# Mutating a helical minibinder against a cyanobacterial DUF29 protein

The target was a DUF29 domain-containing protein from Cyanophyceae.

Target sequence: MEELEKLRNSILQGEYNQALSIVDELEEMSRKDIIRKIEAYLVRLLAHLIKNQLEQRLTNSWIASIRDSIRQIKKLNQMNKNAYYIKQDDWHLYLGEAFEAAIDEAAIEVFGGTLKPSTILARVDREKILEITTELINFTYEDFTSERVKELLQTLPGGEML

Starting binder: SEEREELLKLLKETYRILQIIKKIVKKAKKAAERRAASGDASEEEKKEAKQLKKIEKALDRLLNIVEKMIDRIEDDDDEDSLESSEAFVKRLLR

Co-folded model of the target and the binder:
Amino acid sequence: MEELEKLRNSILQGEYNQALSIVDELEEMSRKDIIRKIEAYLVRLLAHLIKNQLEQRLTNSWIASIRDSIRQIKKLNQMNKNAYYIKQDDWHLYLGEAFEAAIDEAAIEVFGGTLKPSTILARVDREKILEITTELINFTYEDFTSERVKELLQTLPGGEML
Amino acid sequence: SEEREELLKLLKETYRILQIIKKIVKKAKKAAERRAASGDASEEEKKEAKQLKKIEKALDRLLNIVEKMIDRIEDDDDEDSLESSEAFVKRLLR
């Protein structure tokens, strides 16, 4: 209540510069939180694409996780009807760090957890993974996102029978 | 869980309080707009109307953010959603 009480009091006392500062700070905190959540889904998405490439299969669980990650990214990224937290052209700013985190996450499960992250990094085609990821993310800015995601998944190893 | 229900209650309370603050801002904005519209309005009176309009728009965005937090908790039992919402509420309610 302290921050909300400060905001209320600023308005009642006509201290509108202070009220604007409080609201701007709260909005920036929320923006950072939303982007952090998007980054977590991006890491999960990348991890499944890495596992797909290494194990050459696409389980129903992995399909569900990929589709949910894209759905959540689309939902979180929409600030309002015509505005986004992450602009379509800005994703390159997030992909590098997310890929590194995704290698660590994939290492837990790929081939039963038998490979070190450094081995996975040496084996994966990073450029291909990022290309696929970018294409999936681009669908979130378009209509029919779910259909476009399904179509792309059908092109991946093990996705032919979707 | 008990923690999920407590957080949801606090988020809904936060939403309600923000709505009350918005009503206060809207009244102040209408009064400031009437003063700014007078033929002898000072530059300070015109500035006040602009500031209150900006504050009202920012409150609309905050209300939307809190509404989305509530929806995510009601739709999803994800523990990560609980942690980030808790941090936001602690900032506002502390």
């Amino acid at each position: 209540m302290e921050e909300l009480e400060k905001l209320r009091n600023s308005i009642l006392q006509g201290e509108y510069n202070q009220a604007l500062s409080i609201v701007d700070e709260l909005e920036e905190m929320s923006r950072k939180d939303i982007i952090r959540k998007i980054e977590a889904y991006l890491v999960r998405l990348l991890a499944h694409l890495i596992k797909n490439q290494l194990e050459q299969r696409l389980t129903n669980s992995w399909i569900a996780s990929i589709r949910d990650s894209i759905r959540q990214i689309k939902k979180l990224n929409q600030m309002n009807k015509n505005a986004y937290y992450i602009k379509q052209d800005d994703w390159h700013l997030y992909l590098g760090e997310a890929f590194e985190a995704a290698i660590d996450e994939a290492a837990i499960e790929v081939f039963g957890g038998t490979l070190k992250p450094s081995t996975i990094l040496a084996r994966v085609d990073r450029e291909k993974i990022l290309e696929i990821t970018t294409e999936l993310i681009n669908f979130t800015y378009e209509d029919f996102t779910s259909e476009r995601v399904k179509e792309l998944l059908q092109t991946l190893p093990g996705g032919e029978m979707l | 869980s008990e923690e999920r229900e407590e957080l949801l209650k606090l988020l809904k309370e936060t939403y309600r309080i923000l709505q009350i603050i918005k009503k206060i801002v809207k009244k102040a904005k209408k009064a400031a707009e009437r003063r700014a519209a007078s033929g002898d309005a000072s530059e300070e009176e015109k500035k006040e109307a602009k500031q209150l309009k900006k504050i009202e728009k920012a409150l609309d965005r905050l209300l939307n953010i809190v509404e989305k937090m509530i929806d995510r908790i009601e739709d999803d039992d994800d523990e990560d959603s609980l942690e980030s919402s808790e941090a936001f509420v602690k900032r506002l309610l502390r």

Every structure and outcome below came from computational prediction, and no binding was measured.

## The binder's outer helices

The first variant changed binder S to A at positions 84 and 85, in helix 3. S84 had lightly touched target D33 and K37, and S85 had brushed K37. Predicted binding was about the same, so the starting design remained the baseline, the best design so far. A84 kept its light contacts, while A85 had no steady partner. Neither hydroxyl seemed to contribute much in this setting.

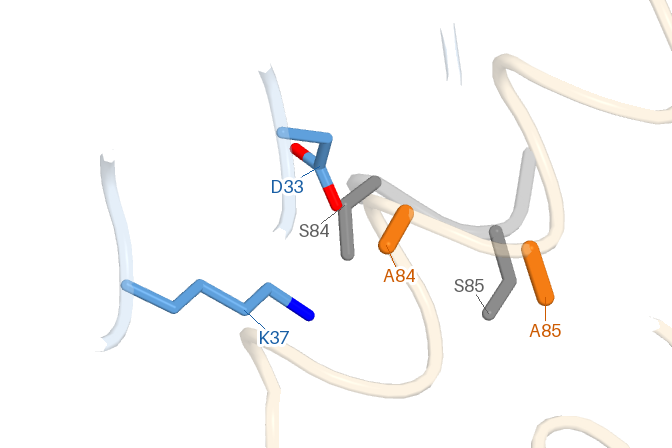
S to A at binder positions 84 and 85 near target D33 and K37, with old side chains gray, new ones orange and target residues blue. Here and below, any dashes link polar atoms that lie close in one sampled model; the text follows the consensus of the predictions, so the two can differ.

In helix 1, the next variant combined I to Y at position 24 with V to R at position 25. I24 had grazed target R8, I11 and L12, and V25 had rested against I11. The pair was predicted to bind far more weakly and was dropped. The model could not place the binder reliably. A bulky ring or a long charged chain may fit poorly beside this nonpolar patch, but their effects could not be separated.

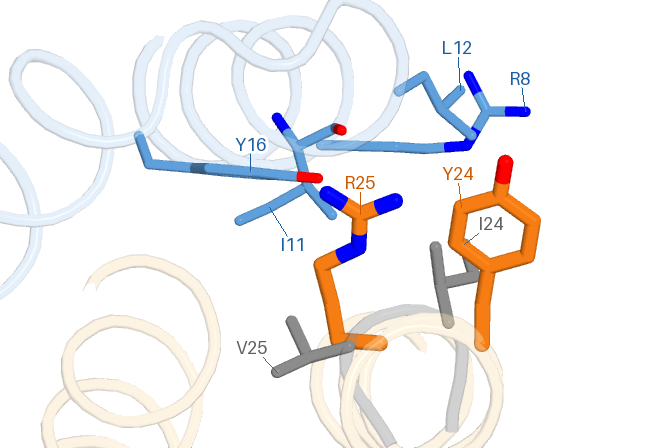
I to Y at position 24 and V to R at position 25, overlaid on the earlier pose beside target R8, I11, L12 and Y16.

Near the binder's C terminus, L to V at position 92 shortened a side chain that lay against target L26. This made no real difference to predicted binding, and the leucine stayed. V92 touched both L4 and L26 of the target, suggesting that a smaller hydrophobic residue could do the same job.

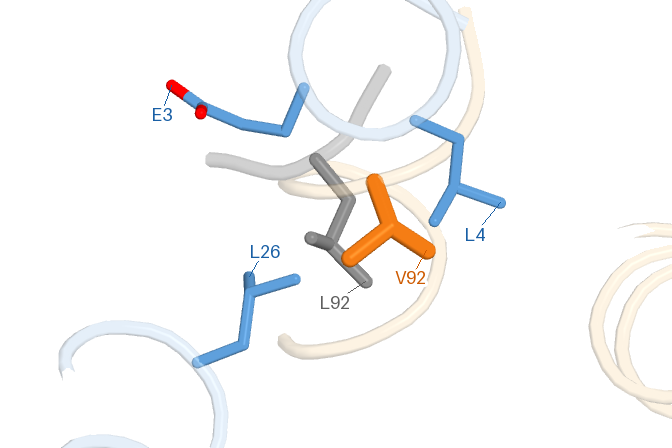
L to V at position 92, with target E3, L4 and L26.

## The middle helix and the chain ends

The mutation L to N at position 62 replaced a helix 2 residue that sat against target L26 and E27. The variant was predicted to bind much more weakly and was discarded. No trustworthy arrangement of the complex emerged. A likely reason is that asparagine covers less nonpolar surface than leucine, and its amide is costly to bury without good hydrogen-bond partners.

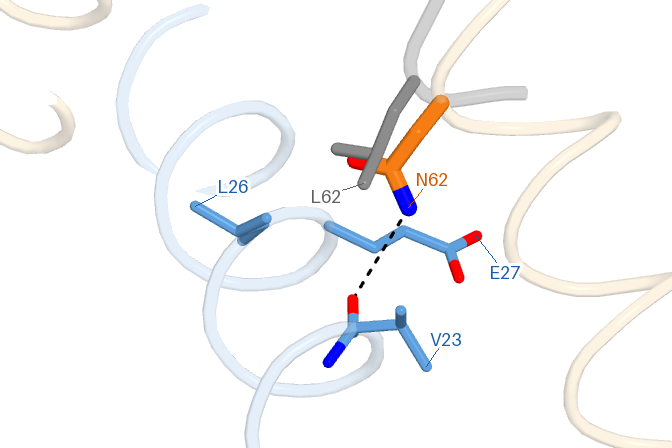
L to N at position 62, with target V23, L26 and E27.

Binder E13 had only skimmed target M1 before the mutation E to D at position 13. Predicted binding held level, and the baseline was unchanged. D13 made the same faint contact, so the length of this acidic side chain appeared to matter little.

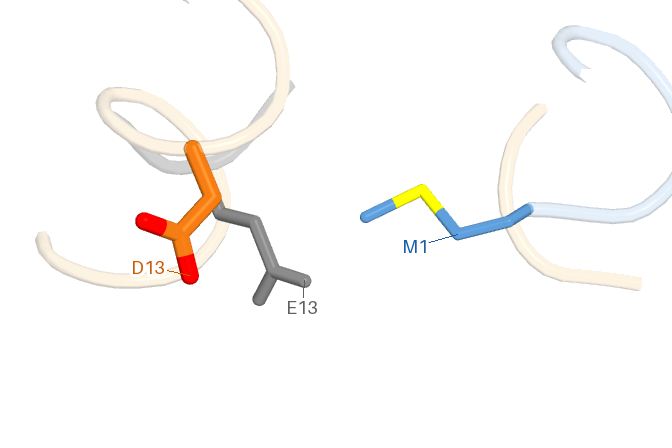
E to D at position 13, beside target M1.

Another variant paired I to K at position 55 with R to A at position 94. I55 had nestled among target I11, Y16 and L20, while R94 had formed a backbone-to-backbone hydrogen bond with target E2. The model predicted far weaker binding, and neither mutation was kept. It also gave no dependable binding geometry. Putting a charge in a hydrophobic cluster is the more plausible cause, since alanine can still make backbone hydrogen bonds, but neither mutation was tested alone.

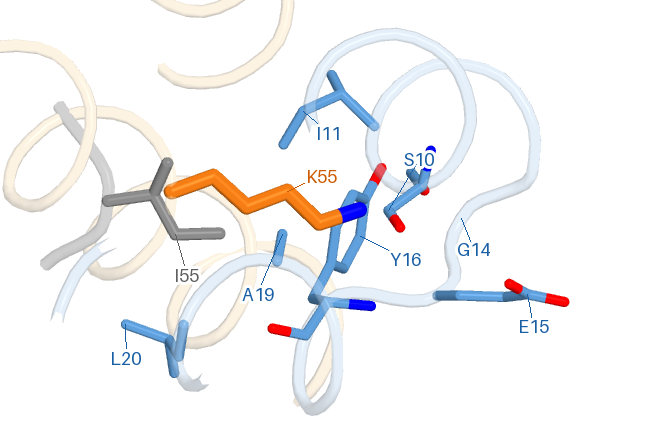
I to K at position 55, overlaid on the earlier pose among target residues including I11, Y16, A19 and L20.

At the binder's tail, L to Q at position 93 came with R to Q at position 94. L93 had leaned on target M1 and bonded to it through their backbones, and R94 had its backbone bond to E2. This variant was predicted to bind more tightly and became the baseline.

Q93 only brushed target E2, while the backbone of Q94 hydrogen-bonded to target K6. Elsewhere, binder L10 replaced I17 against M1, binder D77 formed a salt bridge with target K75, and the backbone of binder D80 bonded to target K37. Binder R72 lost contact with target L76. The benefit may have come from this wider resettling, and it could not be assigned to either glutamine.

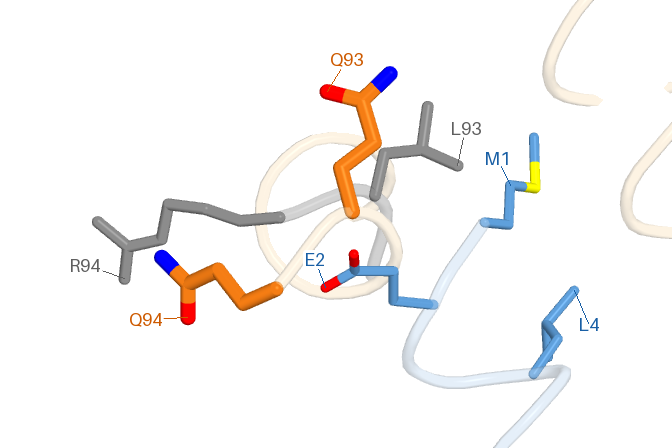
L to Q at position 93 and R to Q at position 94, with target M1, E2 and L4.

Next came L to K at position 62 together with S to W at position 81. In this baseline L62 lay against target V23 and L26, and S81 just reached target K37. Much weaker binding was predicted, and the variant was set aside. The binder's position on the target was left uncertain. Lysine's charge probably suited the nonpolar site poorly, in keeping with the asparagine result, although the large tryptophan may also have interfered.

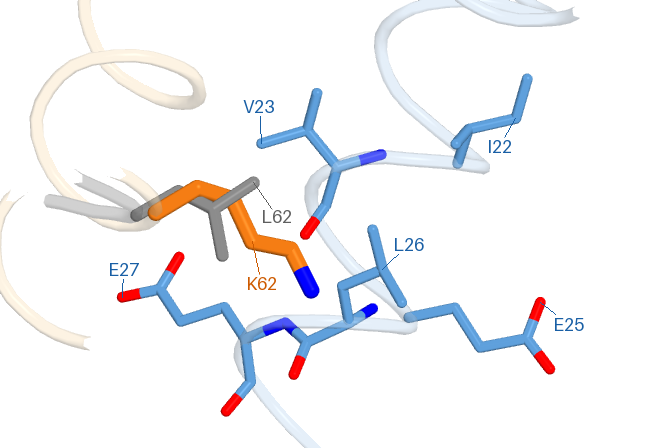
L to K at position 62, overlaid on the earlier pose near target V23, L26 and E27.

The mutations L to N at position 10 and L to Y at position 62 altered the binder's contacts with target M1 and with V23 and L26, respectively. Together they were predicted to bind far more weakly, so both leucines stayed. Again, no convincing complex formed in the model. Tyrosine may have been too large for the space at 62, but the polar residue at 10 could share the blame.

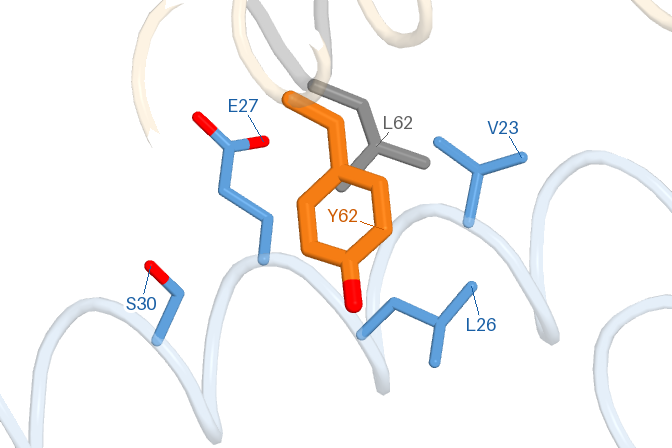
L to Y at position 62, with target V23, L26, E27 and S30.

In the loop before helix 3, D to W at position 78 replaced a residue with only a glancing contact to target Y41. The variant was predicted to bind more weakly and was not retained. W78 found no steady partner. The binder also lost the L10 contact with target M1, the L62 contact with V23 and the D77 salt bridge to K75. The bulky ring may have disturbed the loop and shifted the binder without adding a contact of its own.

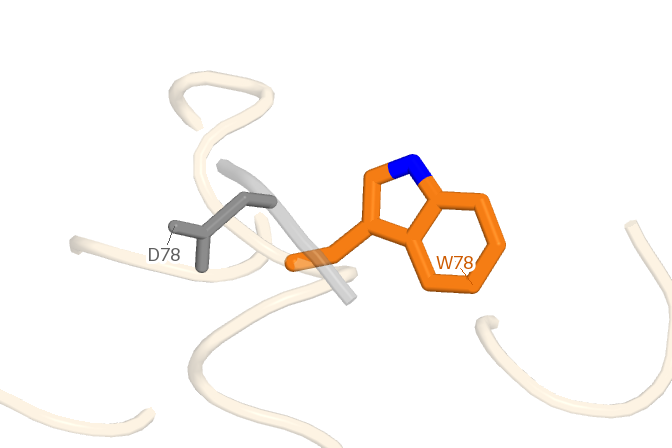
D to W at position 78, with the old binder overlaid on the new pose and no target residue near enough to draw.

## Along the face of helix 2

The mutation I to L at position 55 swapped isomers at the site touching target I11, Y16 and L20. Tighter binding was predicted, and this became the new baseline. L55 kept I11 and L20 but met A19 instead of Y16. Binder L59 gained contact with target V23, while binder Q51 no longer rested on Y16. Leucine branches farther from the backbone than isoleucine and favors helices, so it may have seated helix 2 better while keeping the site nonpolar.

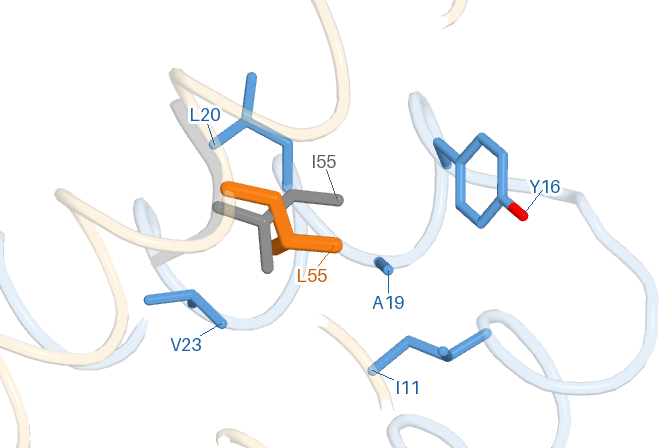
I to L at position 55, with target I11, Y16, A19, L20 and V23.

The following variant made K to L at position 54 and M to N at position 69. Both old residues were marginal contacts, K54 with target L20 and M69 with target S30. Even so, the pair was predicted to bind much more weakly and was rejected. L54 still grazed L20, and N69 had no steady partner. Binder F88 gained target M29, while binder S84 lost a hydrogen bond to K37 and L92 lost M1. These shifts did not clearly explain so large a drop. Asparagine might have unsettled the binder's own fold, but that is a guess.

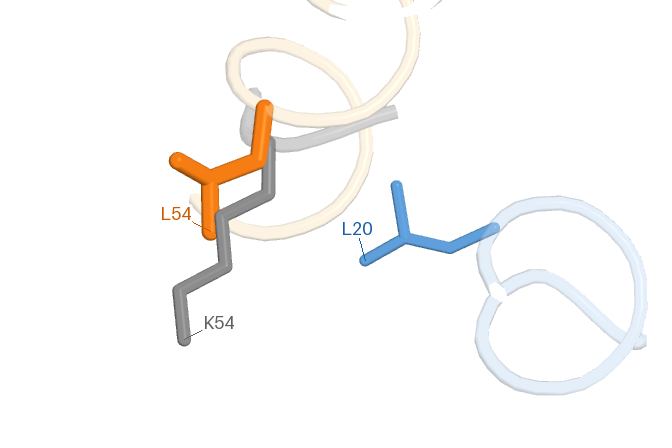
K to L at position 54, beside target L20.

With R to K at position 61, the binder exchanged a residue that both lay along target E27 and formed a salt bridge with it. Predicted affinity was essentially unchanged, and arginine was retained. K61 stayed against E27 without the salt bridge, which suggested that this ion pair was dispensable.

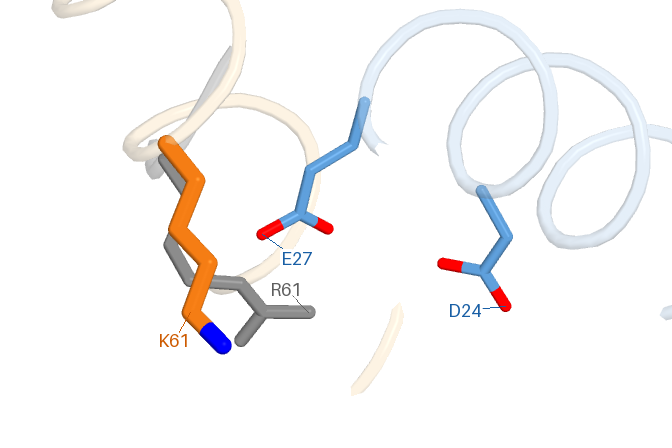
R to K at position 61, with target D24 and E27.

The single mutation L to N at position 62 was then repeated on the current baseline, where the leucine touched target V23 and L26. It was again predicted to bind far more weakly and was dropped. This time the model did place the binder: N62 hydrogen-bonded to the backbone of V23, and binder F88 gained contact with target M29. A polar bond evidently could not make up for the lost hydrophobic packing.

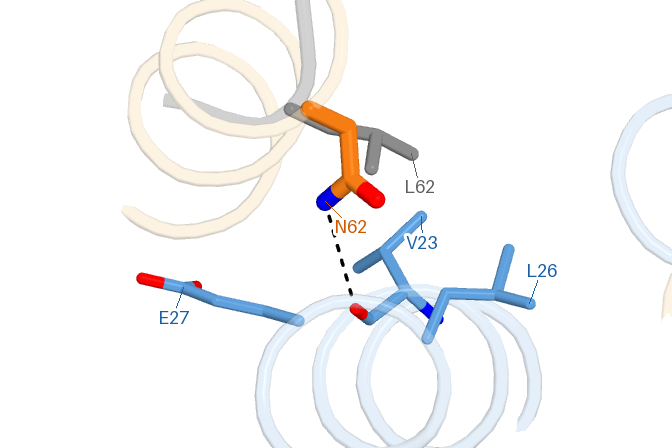
L to N at position 62 on the updated baseline, with target V23, L26 and E27.

## The flanks, on helices 1 and 3

The mutation I to S at position 24 removed a side chain that lightly touched target I11 and L12. Binding was predicted to be much the same, so the baseline stood. S24 had no steady target contact. Isoleucine thus seemed unnecessary here, although this did not reveal whether tyrosine at 24 or arginine at 25 had hurt the earlier double variant.

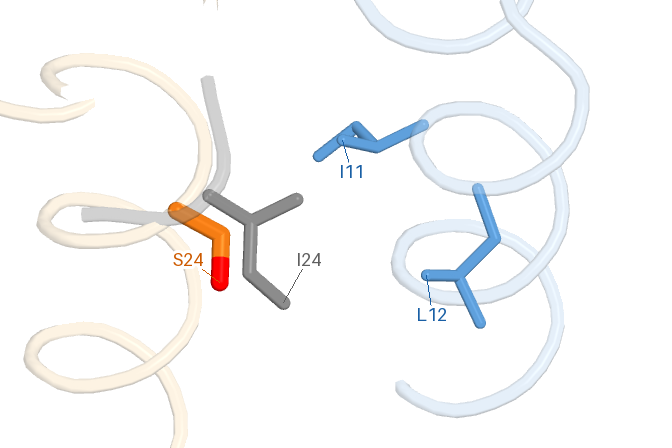
I to S at position 24, with target I11 and L12.

On helix 3, A to R at position 87 lengthened a residue that had scarcely reached target M29. The model predicted that this variant would bind more tightly, and it took over as the baseline. R87 formed a salt bridge with target D33, and binder Q51 regained its packing with target Y16. The arginine also came close to the like charge of target R36, but pairing with D33 apparently outweighed any repulsion.

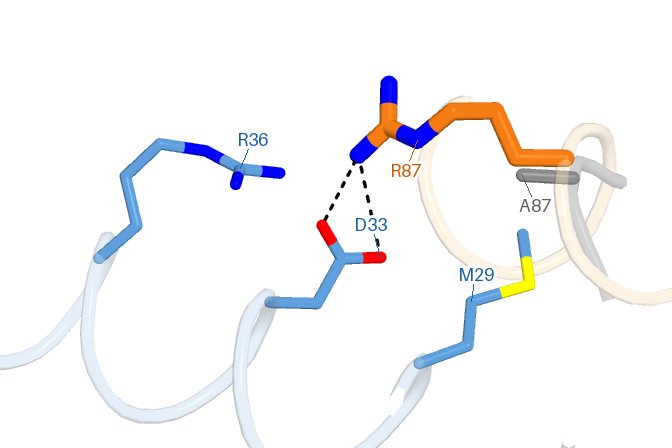
A to R at position 87, with target M29, D33 and R36.

In the same helix, S to N at position 81 was combined with E to A at position 86. S81 had brushed target K37, and E86 had no steady target contact. The combination was predicted to bind more tightly and was carried forward.

N81 hydrogen-bonded to K37, while A86 remained out of contact. Binder D80 gained a salt bridge to target R36, though it no longer lay along K37, and binder S84 gained a hydrogen bond to R36. A richer polar network is a plausible explanation, but alanine might also have stabilized the helix, so the credit belongs to the pair.

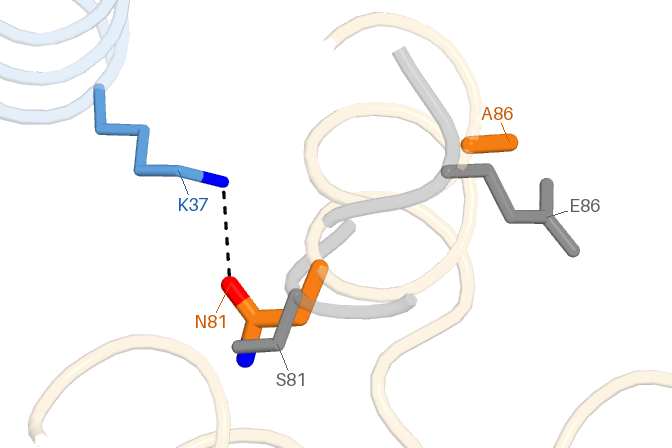
S to N at position 81 and E to A at position 86, with target K37.

The mutation L to M at position 10 changed a binder residue resting on target M1. Predicted binding hardly moved, and leucine was kept. M10 made the same contact, as might be expected of a similarly sized nonpolar side chain.

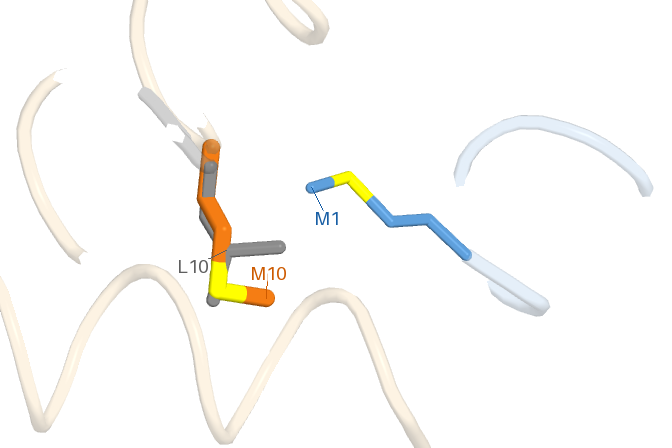
L to M at position 10, beside target M1.

## What this target wants from a binder

The best design carried L55, N81, A86, R87, Q93 and Q94. It was predicted to bind far more tightly than the start, with a confidently modelled interface.

Best binder: SEEREELLKLLKETYRILQIIKKIVKKAKKAAERRAASGDASEEEKKEAKQLKKLEKALDRLLNIVEKMIDRIEDDDDEDNLESSARFVKRLQQ

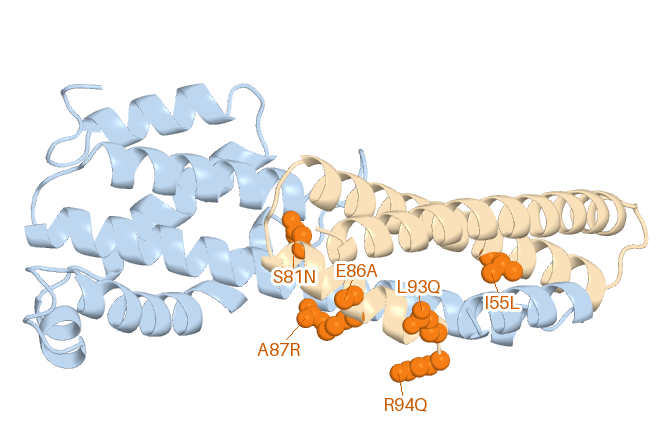
The final complex, with the target pale blue, the binder pale orange and side chains that differ from the start shown as orange spheres.

Above all, the predictions favored aliphatic side chains along the middle of helix 2. Leucine at binder position 62 covered target V23 and L26, and leucine did better than isoleucine at 55, against target I11, A19 and L20. Binder A58 and L59 added to the cover on V23. From helix 1, binder T14, I17, L18, I21 and V25 lined target L4, L7, R8 and I11, though none of these was tested alone. Binder positions 10 and 92, near the target's N terminus, each accepted another nonpolar residue.

Around the target's charged D33, R36 and K37, the predictions favored polar partners: arginine at binder position 87, and asparagine at 81 when introduced with alanine at 86, alongside the existing D80 and S84. Glutamines at 93 and 94 were also favored as a pair. The R61 salt bridge, the serine hydroxyls at 84 and 85 in the starting design, and the light contacts at 13 and 24 seemed to matter little.

The predictions argued most clearly against asparagine at 62, even when it made a hydrogen bond, and also against tryptophan at 78. Lysine at 55, lysine or tyrosine at 62, and the paired mutations at 24/25 and 54/69 are worth avoiding too, although that evidence came only from double variants.